User: The target is an N-acetyltransferase domain-containing protein from Pseudomonadota, and the binder is an 84-residue minibinder.

Target sequence: MTIEYTLATTDDLPRVLEIYNQTIACRYITSDLAPVSMADRQEWFDSHLNDDKHPIWVVKTDEKVVGWCSFSVFYGRVAYAQTVEVSIYLDSQYQQKGLGSQVIEFLKSQMSTRGIKTLLAFIFKGNQPSINCFLKNGFEIWGDLPNIADMQTHHESLCILGYHAKS

Starting binder, the first incumbent: SQAQKLSYIMIEAMHQMKHKGSKQQMEILIEAEQKLKDLYNSIVNNGEYKSEEDLEEAKAAYAARMDDVQYNKDKVEKRLKELQ

Folding the sequences together gives this model.
Amino acid sequence: MTIEYTLATTDDLPRVLEIYNQTIACRYITSDLAPVSMADRQEWFDSHLNDDKHPIWVVKTDEKVVGWCSFSVFYGRVAYAQTVEVSIYLDSQYQQKGLGSQVIEFLKSQMSTRGIKTLLAFIFKGNQPSINCFLKNGFEIWGDLPNIADMQTHHESLCILGYHAKS
Amino acid sequence: SQAQKLSYIMIEAMHQMKHKGSKQQMEILIEAEQKLKDLYNSIVNNGEYKSEEDLEEAKAAYAARMDDVQYNKDKVEKRLKELQ
């Protein structure tokens, strides 16, 4: 499967949200509990488009967007400027096909040019496939926040996985 | 430790803000502020510390996390004004 990564553009937002909204019914992937709209997320999306250090990329195969990934600010203080939170979202038809590992390796490849030394992934404990994917790709468990999120059907724990750039 | 619990509140709030616009980010910060106050008051009022050192660490963590909340509120408020 040939995978291409491109920086997201304004026209990508509808597809980005379509993929994101697939995760809501699972109640263990994202903290949003109802589908999000274009109006709800336009500002968020635009902030990434204007931030070279914290971009959103779309993940393409056969010229179709099948996923997206991002760097996000961690904490917002100067001391954490070399640390980013990563996010990966794949269309349900493309999950469980090894694509997650390829995206993680792509994100690692983007660290050096942006001066990033540390990647963090925040993953609800119920999302074991995602946790296992990151563990296989050199991330380690650095934290566990028990029962921190009220998902309405249960309280969910948040796992923190980390990766330090080599060198 | 109690200092860790205070820090976890702030870390979770920052994570919640990740894919949100400024209005929702402000709501999350206001909630985090209240959670910090409630936990800190419980620590102090119920004697939930093992030593005077533990209490001083919780005080320092509380002060730092409240400063973080205000710092982020100021940033979000600026963005809200620019959007109007």
């Amino acid at each position: 499967m040939t995978i291409e990564y491109t920086l997201a553009t304004t026209d990508d937002l509808p597809r980005v949200l379509e993929i994101y909204n697939q995760t809501i019914a699972c109640r263990y992937i994202t903290s949003d509990l109802a589908p999000v709209s274009m109006a709800d997320r336009q500002e968020w999306f635009d902030s990434h488009l204007n931030d070279d250090k914290h971009p959103i990329w779309v993940v393409k195969t056969d010229e179709k967007v099948v996923g997206w990934c991002s760097f996000s600010v961690f904490y917002g203080r100067v001391a954490y400027a070399q640390t980013v939170e990563v996010s990966i979202y794949l269309d349900s038809q493309y999950q469980q096909k090894g694509l997650g590992s390829q995206v993680i390796e792509f994100l690692k490849s983007q660290m050096s040019t942006r001066g990033i030394k540390t990647l963090l992934a925040f993953i609800f404990k119920g999302n074991q496939p995602s946790i296992n994917c990151f563990l296989k790709n050199g991330f380690e468990i650095w934290g566990d926040l028990p029962n921190i999120a009220d998902m309405q059907t249960h309280h969910e724990s948040l796992c923190i996985l980390g990766y330090h750039a080599k060198s | 430790s109690q200092a860790q619990k205070l820090s976890y509140i702030m870390i979770e709030a920052m994570h919640q803000m990740k894919h949100k616009g400024s209005k929702q980010q402000m709501e999350i910060l206001i909630e985090a502020e209240q959670k910090l106050k409630d936990l800190y008051n419980s620590i102090v009022n119920n004697g939930e510390y093992k030593s005077e050192e533990d209490l001083e660490e919780a005080k320092a963590a509380y002060a730092a996390r409240m400063d973080d909340v205000q710092y982020n509120k100021d940033k979000v408020e600026k963005r809200l004004k620019e959007l109007q």

Every structure and every verdict on binding here is computed, not measured in a laboratory.

True or false: changing His15→Ile, Ser22→Pro and Gln24→Glu together makes the binder a weaker binder of the target.

Expert: In the incumbent, His15 hydrogen-bonds to the target's Glu85 and lies against its Phe122 and Leu158. Ser22 hydrogen-bonds to target Glu43, and Gln24 to target Arg41. True: the design is predicted to be far weaker, and the incumbent stays. No trustworthy placement emerges for the new side chains. Ile cannot replace the hydrogen bond to Glu85, which may contribute, but three changes came together.

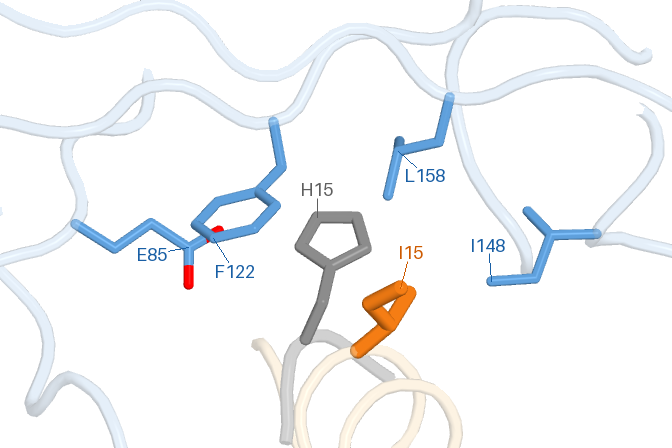
His15→Ile near target Glu85, Phe122, Ile148 and Leu158, with the old side chain gray, the new one orange and the target's residues blue. Dashes in these pictures mark polar contacts in a single prediction; a bond that most other predictions lack is treated as absent in the text.

User: Tell me whether the Tyr8→Lys, Lys18→Arg, Leu83→Gly variant gains or loses affinity.

Expert: Tyr8 rests on target Leu145 and Leu83 on target Glu43. Lys18 forms a salt bridge with target Glu85 and a hydrogen bond to Ser87, while its backbone bonds to Trp44. The variant is predicted to lose affinity, so the incumbent stays. Lys8 still reaches Leu145 and Arg18 keeps the salt bridge, but the bonds to Ser87 and Trp44 go. Gly83, with no side chain, touches nothing steadily. Any of these losses could matter.

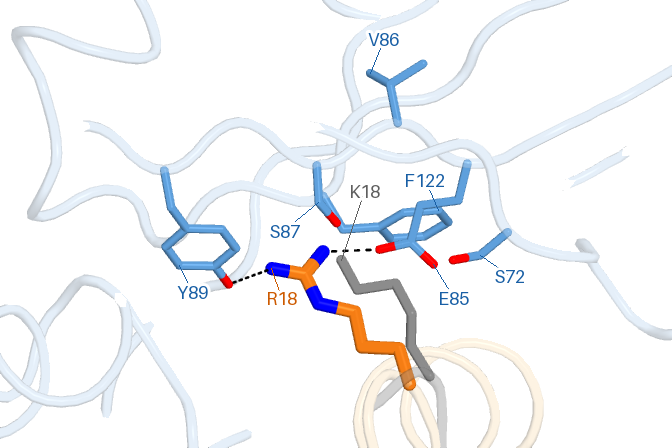
Lys18→Arg beside target Ser72, Glu85, Val86, Ser87, Tyr89 and Phe122.

User: How does Tyr71→Phe stack up against the incumbent?

Expert: Tyr71 lies against target Arg77. The predicted binding is roughly level, and the change is not carried forward. Phe71 still covers Arg77 and also meets Gly76. The aromatic ring probably does the work here, with the hydroxyl adding little.

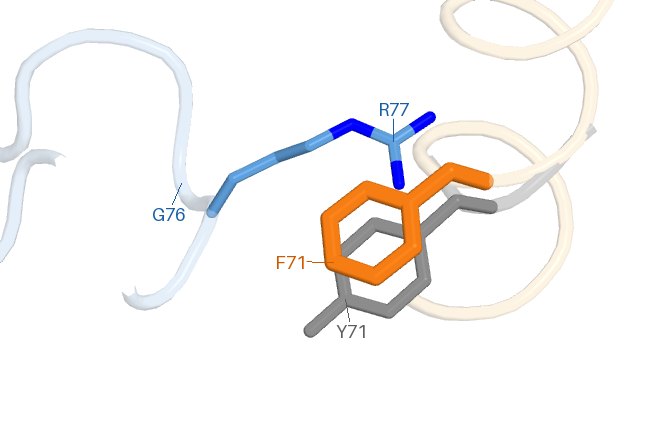
Tyr71→Phe at target Gly76 and Arg77.

User: Should I expect Glu12→Trp, Gln24→Asp and Arg65→Trp to boost binding?

Expert: Glu12 sits over target Ile148, Gln24 hydrogen-bonds to target Arg41, and Arg65 hydrogen-bonds to target Tyr75. No, expect a decline; the incumbent stays. Trp12 spreads over Phe124, Ile148, Ala149 and Leu158, yet Asp24 loses its partner and Trp65 only stacks up contact with Tyr75, without the hydrogen bond. Losing those polar links may outweigh the added nonpolar contact, though the three changes can't be separated.

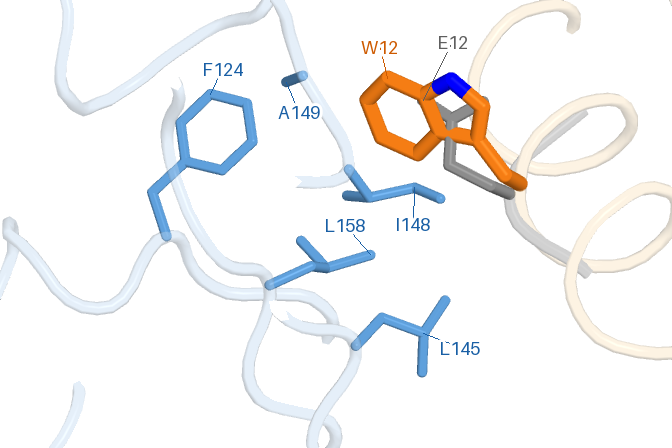
Glu12→Trp among target Phe124, Leu145, Ile148, Ala149 and Leu158.

User: Is Asp68→Glu likely to strengthen binding?

Expert: Asp68 hydrogen-bonds to target Tyr75 and forms a salt bridge with target Arg77. No, it probably weakens it, and the incumbent stays. Glu68 keeps Tyr75 but loses the salt bridge, and neighboring Arg65 loses its own bond to Tyr75. The charge is unchanged, so the longer side chain is the likely problem.

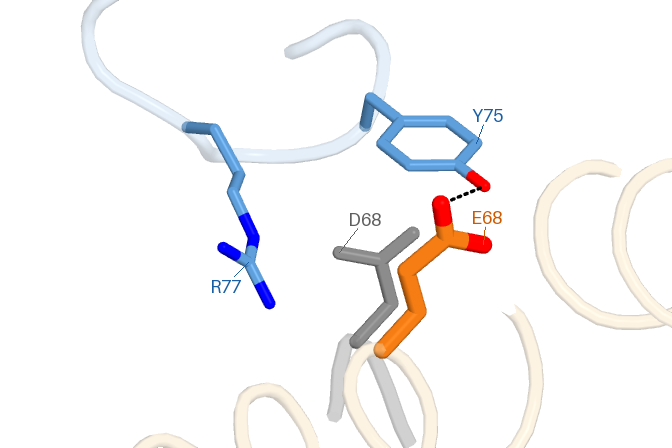
Asp68→Glu facing target Tyr75 and Arg77.

User: Is the interaction with the target likely to be reinforced by Asp68→Gln instead?

Expert: The same Tyr75 and Arg77 contacts are at stake. No, it is likely undermined, and by a large margin; the incumbent stays. The prediction gives Gln68 no dependable position. Gln is polar but uncharged, so it cannot form the salt bridge with Arg77, a plausible part of the loss.

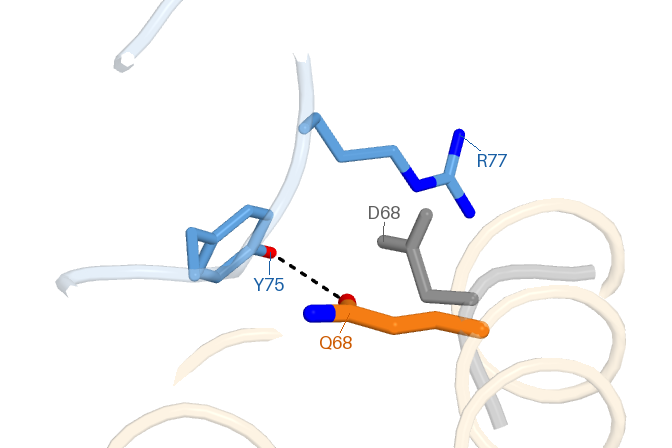
Asp68→Gln facing target Tyr75 and Arg77.

User: True or false: Asp68→Ala makes the binder a weaker binder of the target.

Expert: This removes both the charge and the hydrogen-bonding group that serve Arg77 and Tyr75. True, it is predicted to become weaker, and the incumbent stays. Ala68 still rests against Tyr75, but its small nonpolar side chain has nothing to offer Arg77's charge, which probably explains the decline.

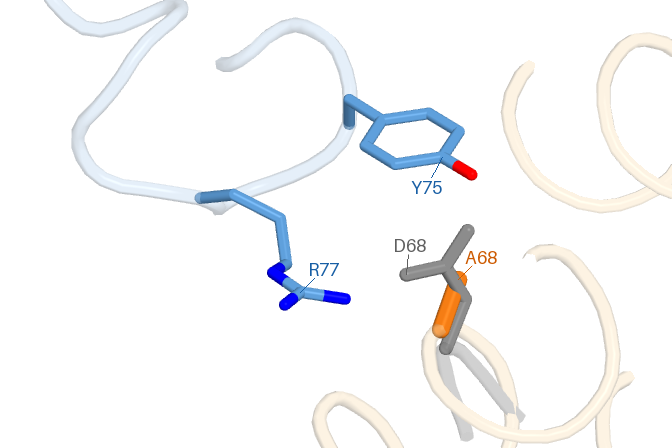
Asp68→Ala facing target Tyr75 and Arg77.

User: Tell me whether the Ile11→Met, Lys18→Arg, Arg65→Pro variant gains or loses affinity.

Expert: Ile11 contacts target Phe122, Lys18 holds Glu85 and Ser87, and Arg65 hydrogen-bonds to Tyr75. It is predicted to lose affinity, and the incumbent stays. Met11 keeps Phe122. Arg18 keeps both its partners and adds a bond to Phe122's backbone, though the residue's backbone bond to Trp44 is gone. Pro65 makes no steady contact. It cannot replace Arg65's polar link, one likely cost among three changes.

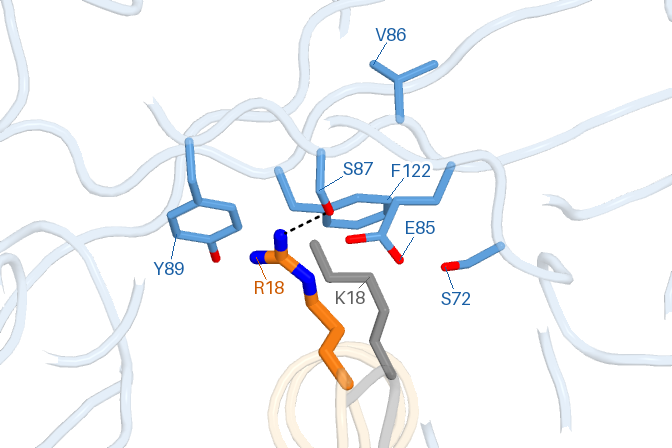
Lys18→Arg, in this second combination, beside target Ser72, Glu85, Val86, Ser87, Tyr89 and Phe122.

User: How does Glu12→Tyr, on its own, stack up against the incumbent?

Expert: Glu12 touches only Ile148 on the target. The new design is predicted to come out ahead, so it becomes the incumbent and Tyr12 is carried forward. Tyr12 covers Ile148, Ala149 and Leu158. A large aromatic side chain probably suits this nonpolar patch better than a charged one.

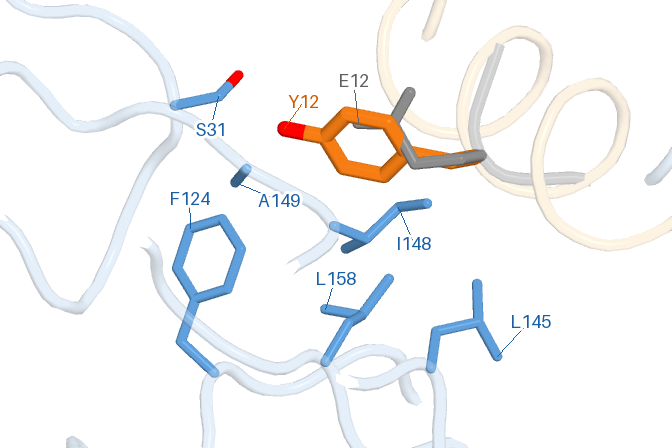
Glu12→Tyr near target Ser31, Phe124, Leu145, Ile148, Ala149 and Leu158.

User: Should I expect Tyr8→His, His19→Phe and Asn72→His to boost binding?

Expert: Tyr8 rests on target Leu145. His19 hydrogen-bonds to Trp44 and Ser87 and lies against Trp44 and Trp68; its backbone bonds to Arg41. Asn72 only grazes Tyr75. Yes, a boost is predicted, and all three changes are carried into the new incumbent. His8 keeps Leu145, Phe19 contacts Trp44, Trp68, Ser87 and Tyr89, and His72 hydrogen-bonds to Tyr75's backbone. Phe19 among aromatic residues is a plausible contributor, but the gain belongs to the trio.

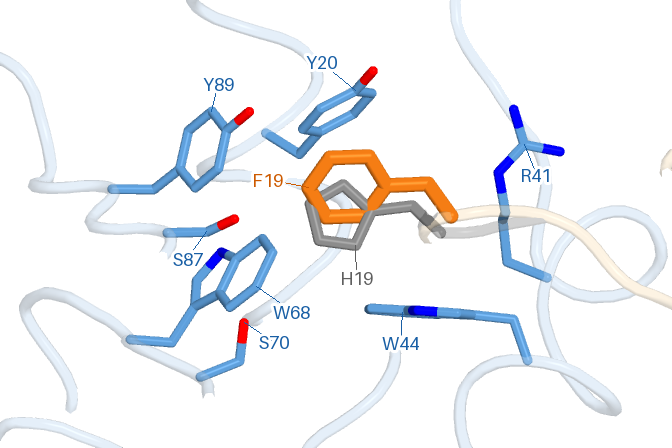
His19→Phe among target Tyr20, Arg41, Trp44, Trp68, Ser70, Ser87 and Tyr89.

User: Is Arg65→Lys likely to strengthen binding?

Expert: Arg65 hydrogen-bonds to target Tyr75. No, it is probably neutral, and the incumbent keeps Arg65. Lys65 makes the same hydrogen bond, so either long, positively charged side chain seems to serve.

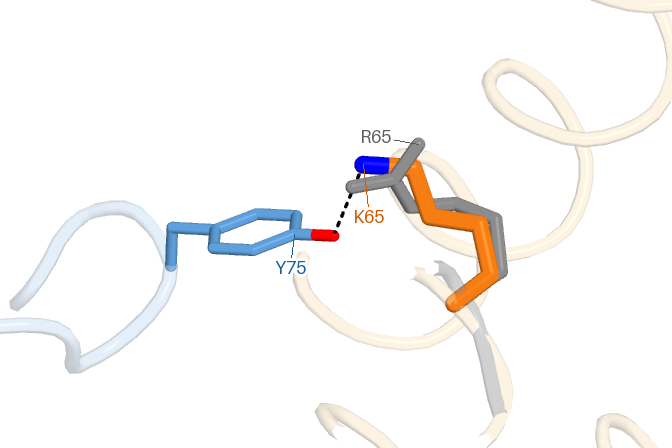
Arg65→Lys at target Tyr75.

User: Is the interaction likely to be reinforced by Lys18→Asp, Ser22→Thr and Tyr71→Thr?

Expert: Lys18 pairs with target Glu85, Ser22 hydrogen-bonds to Glu43, and Tyr71 covers Arg77. No, it is likely undermined; the incumbent stays. Asp18 finds hydrogen bonds to Trp44 and Ser72 but sits near Glu85, like charge facing like. Thr22 keeps its bonds, while Thr71 scarcely reaches Arg77. The charge reversal at 18 is a likely contributor, not a proven one.

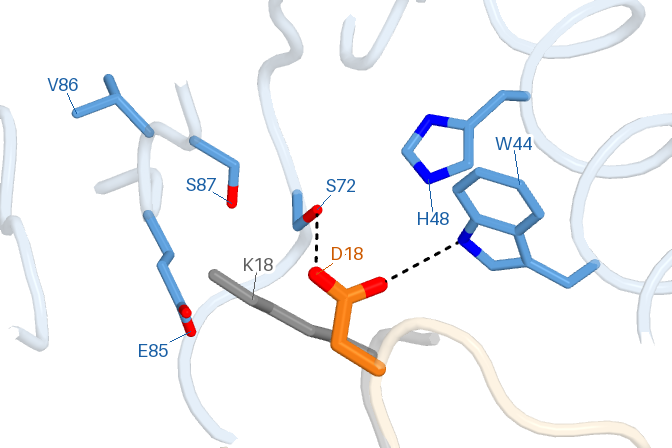
Lys18→Asp near target Trp44, His48, Ser72, Glu85, Val86 and Ser87.

User: True or false: His8→Glu, Phe19→Asn and Lys20→Asn make the binder weaker.

Expert: His8 meets target Leu145, and Phe19 lies among Trp44, Trp68, Ser87 and Tyr89. Lys20 forms a salt bridge with Asp32 but sits close to the like-charged Arg41. False; predicted binding barely shifts, and the incumbent stays. Glu8 keeps Leu145, Asn19 keeps only Trp44 and the backbone bond to Arg41, and Asn20 hydrogen-bonds to Arg41. Relief from the Lys20–Arg41 repulsion may offset lost contacts, but the trio hides each effect.

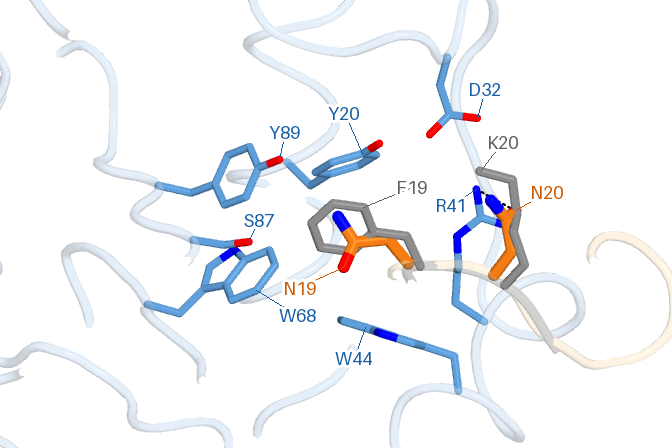
Phe19→Asn and Lys20→Asn near target Tyr20, Asp32, Arg41, Trp44, Trp68, Ser87 and Tyr89.

User: Tell me whether the Ser7→Ile, His8→Tyr, Lys20→Ala variant gains or loses affinity.

Expert: Ser7 has no steady contact, His8 meets target Leu145, and Lys20 pairs with Asp32. The variant is predicted to lose affinity; the incumbent stays. Ile7 still finds no partner and Tyr8 keeps Leu145. Ala20 has no charge for Asp32, which may be part of the cost, and Phe19 loses touch with Trp68.

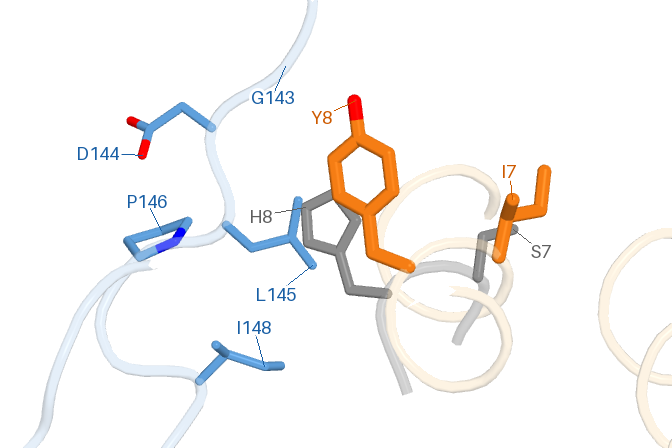
Ser7→Ile and His8→Tyr near target Gly143, Asp144, Leu145, Pro146 and Ile148.

User: How does His72→Phe stack up against the incumbent?

Expert: His72 hydrogen-bonds to the backbone of target Tyr75 and touches Gly76. The two are predicted to be roughly level, so His72 stays. Phe72 gives up the hydrogen bond but spreads over Tyr75, Gly76 and Arg77; the wider contact probably compensates.

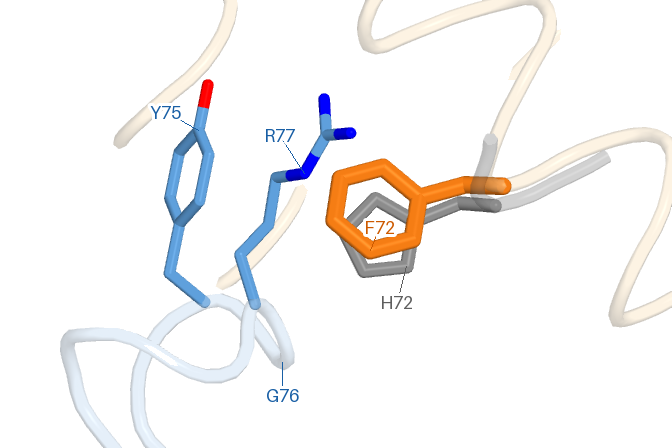
His72→Phe over target Tyr75, Gly76 and Arg77.

User: Should I expect Phe19→Arg, Asp68→Gln and Lys75→Asn to boost binding?

Expert: Phe19 sits among the target's aromatic residues, Asp68 holds Tyr75 and Arg77, and Lys75 just brushes Gly76. No, expect a steep decline; the incumbent stays. Arg19 finds many contacts, including a hydrogen bond to Tyr89, but Gln68 keeps only Tyr75 and Asn75 has no steady contact. Losing Asp68's charge is a likely contributor, since Asp68→Gln alone fared very badly in the earlier incumbent.

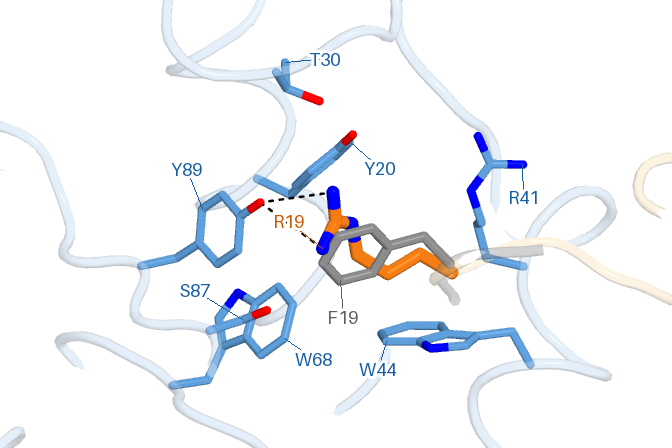
Phe19→Arg near target Tyr20, Thr30, Arg41, Trp44, Trp68, Ser87 and Tyr89.

User: Is the set Tyr12→Phe, Ser22→Lys and Lys75→Asp likely to strengthen binding?

Expert: Tyr12 covers target Ile148, Ala149 and Leu158, Ser22 hydrogen-bonds to Glu43, and Lys75 grazes Gly76. No, it probably weakens it, and the incumbent stays. Phe12 keeps all three contacts, Lys22 stays against Glu43 with its backbone bond intact, and Asp75 touches nothing steadily. These contacts don't account for the decline.

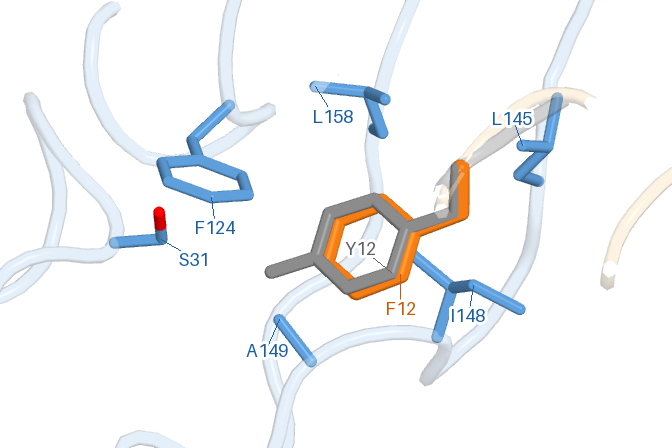
Tyr12→Phe near target Ser31, Phe124, Leu145, Ile148, Ala149 and Leu158.

User: Is the interaction likely to be reinforced by Tyr12→Asp, His15→Phe and Tyr71→Glu?

Expert: Tyr12 covers the Ile148 patch, His15 hydrogen-bonds to target Glu85, and Tyr71 lies against Arg77. No, it is likely undermined, and severely; the incumbent stays. Asp12 retains only Ile148. Phe15 gains Phe124 and Leu158 but loses Glu85, while Glu71 gains a salt bridge with Arg77. A charged Asp on a nonpolar patch is a plausible cost, though the changes came together.

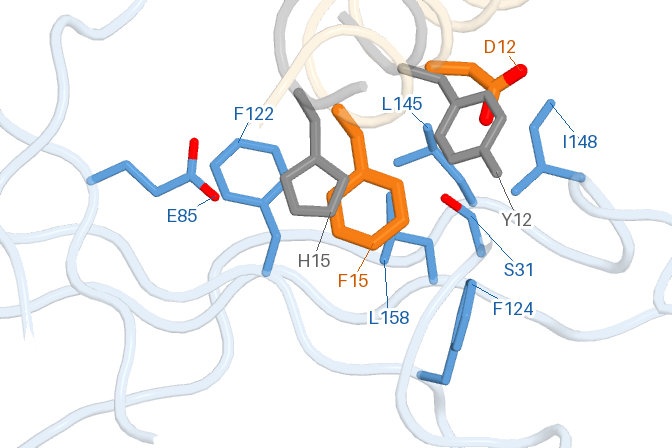
Tyr12→Asp and His15→Phe near target Ser31, Glu85, Phe122, Phe124, Leu145, Ile148 and Leu158.

User: Which design finishes as the best?

Expert: The incumbent does: the starting binder with Tyr8→His, Glu12→Tyr, His19→Phe and Asn72→His. It is predicted to bind far better than the start.

Final binder: SQAQKLSHIMIYAMHQMKFKGSKQQMEILIEAEQKLKDLYNSIVNNGEYKSEEDLEEAKAAYAARMDDVQYHKDKVEKRLKELQ

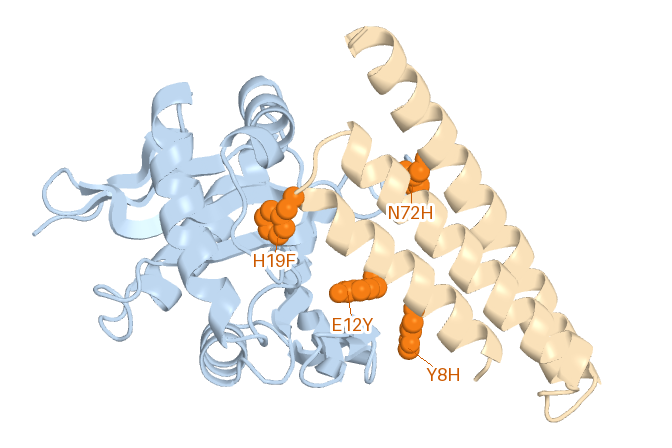
The whole final complex, target pale blue and binder pale orange, with the side chains that differ from the start shown as orange spheres.

User: So what does this target want from a binder?

Expert: The predictions favor Asp68 most clearly: Glu, Ala and Gln each did worse alone, so both its charge and its short length seem to matter beside Tyr75 and Arg77. At 12, they favor Tyr over Glu against Ile148, Ala149 and Leu158; Trp, Phe and Asp appeared only in losing combinations. Position 65 wants a long, positively charged side chain for Tyr75, either Arg or Lys. At 71, an aromatic ring over Arg77 suffices, with or without a hydroxyl.

Other lessons are more tentative. Keep His15 and Lys18 for Glu85: replacements at both fared poorly, but always alongside other changes, and Arg18 kept the salt bridge without rescuing its designs. Phe19 arrived in a winning trio, yet a trio with Asn19 held level, so the aromatic ring may not be essential. His or Phe serves at 72, and position 8 keeps touching Leu145 whatever it carries. Above all, avoid giving up the charge that faces Arg77, and be wary of placing negative charge near Glu85 or on the nonpolar patch under Tyr12. More contacts alone do not guarantee a better prediction.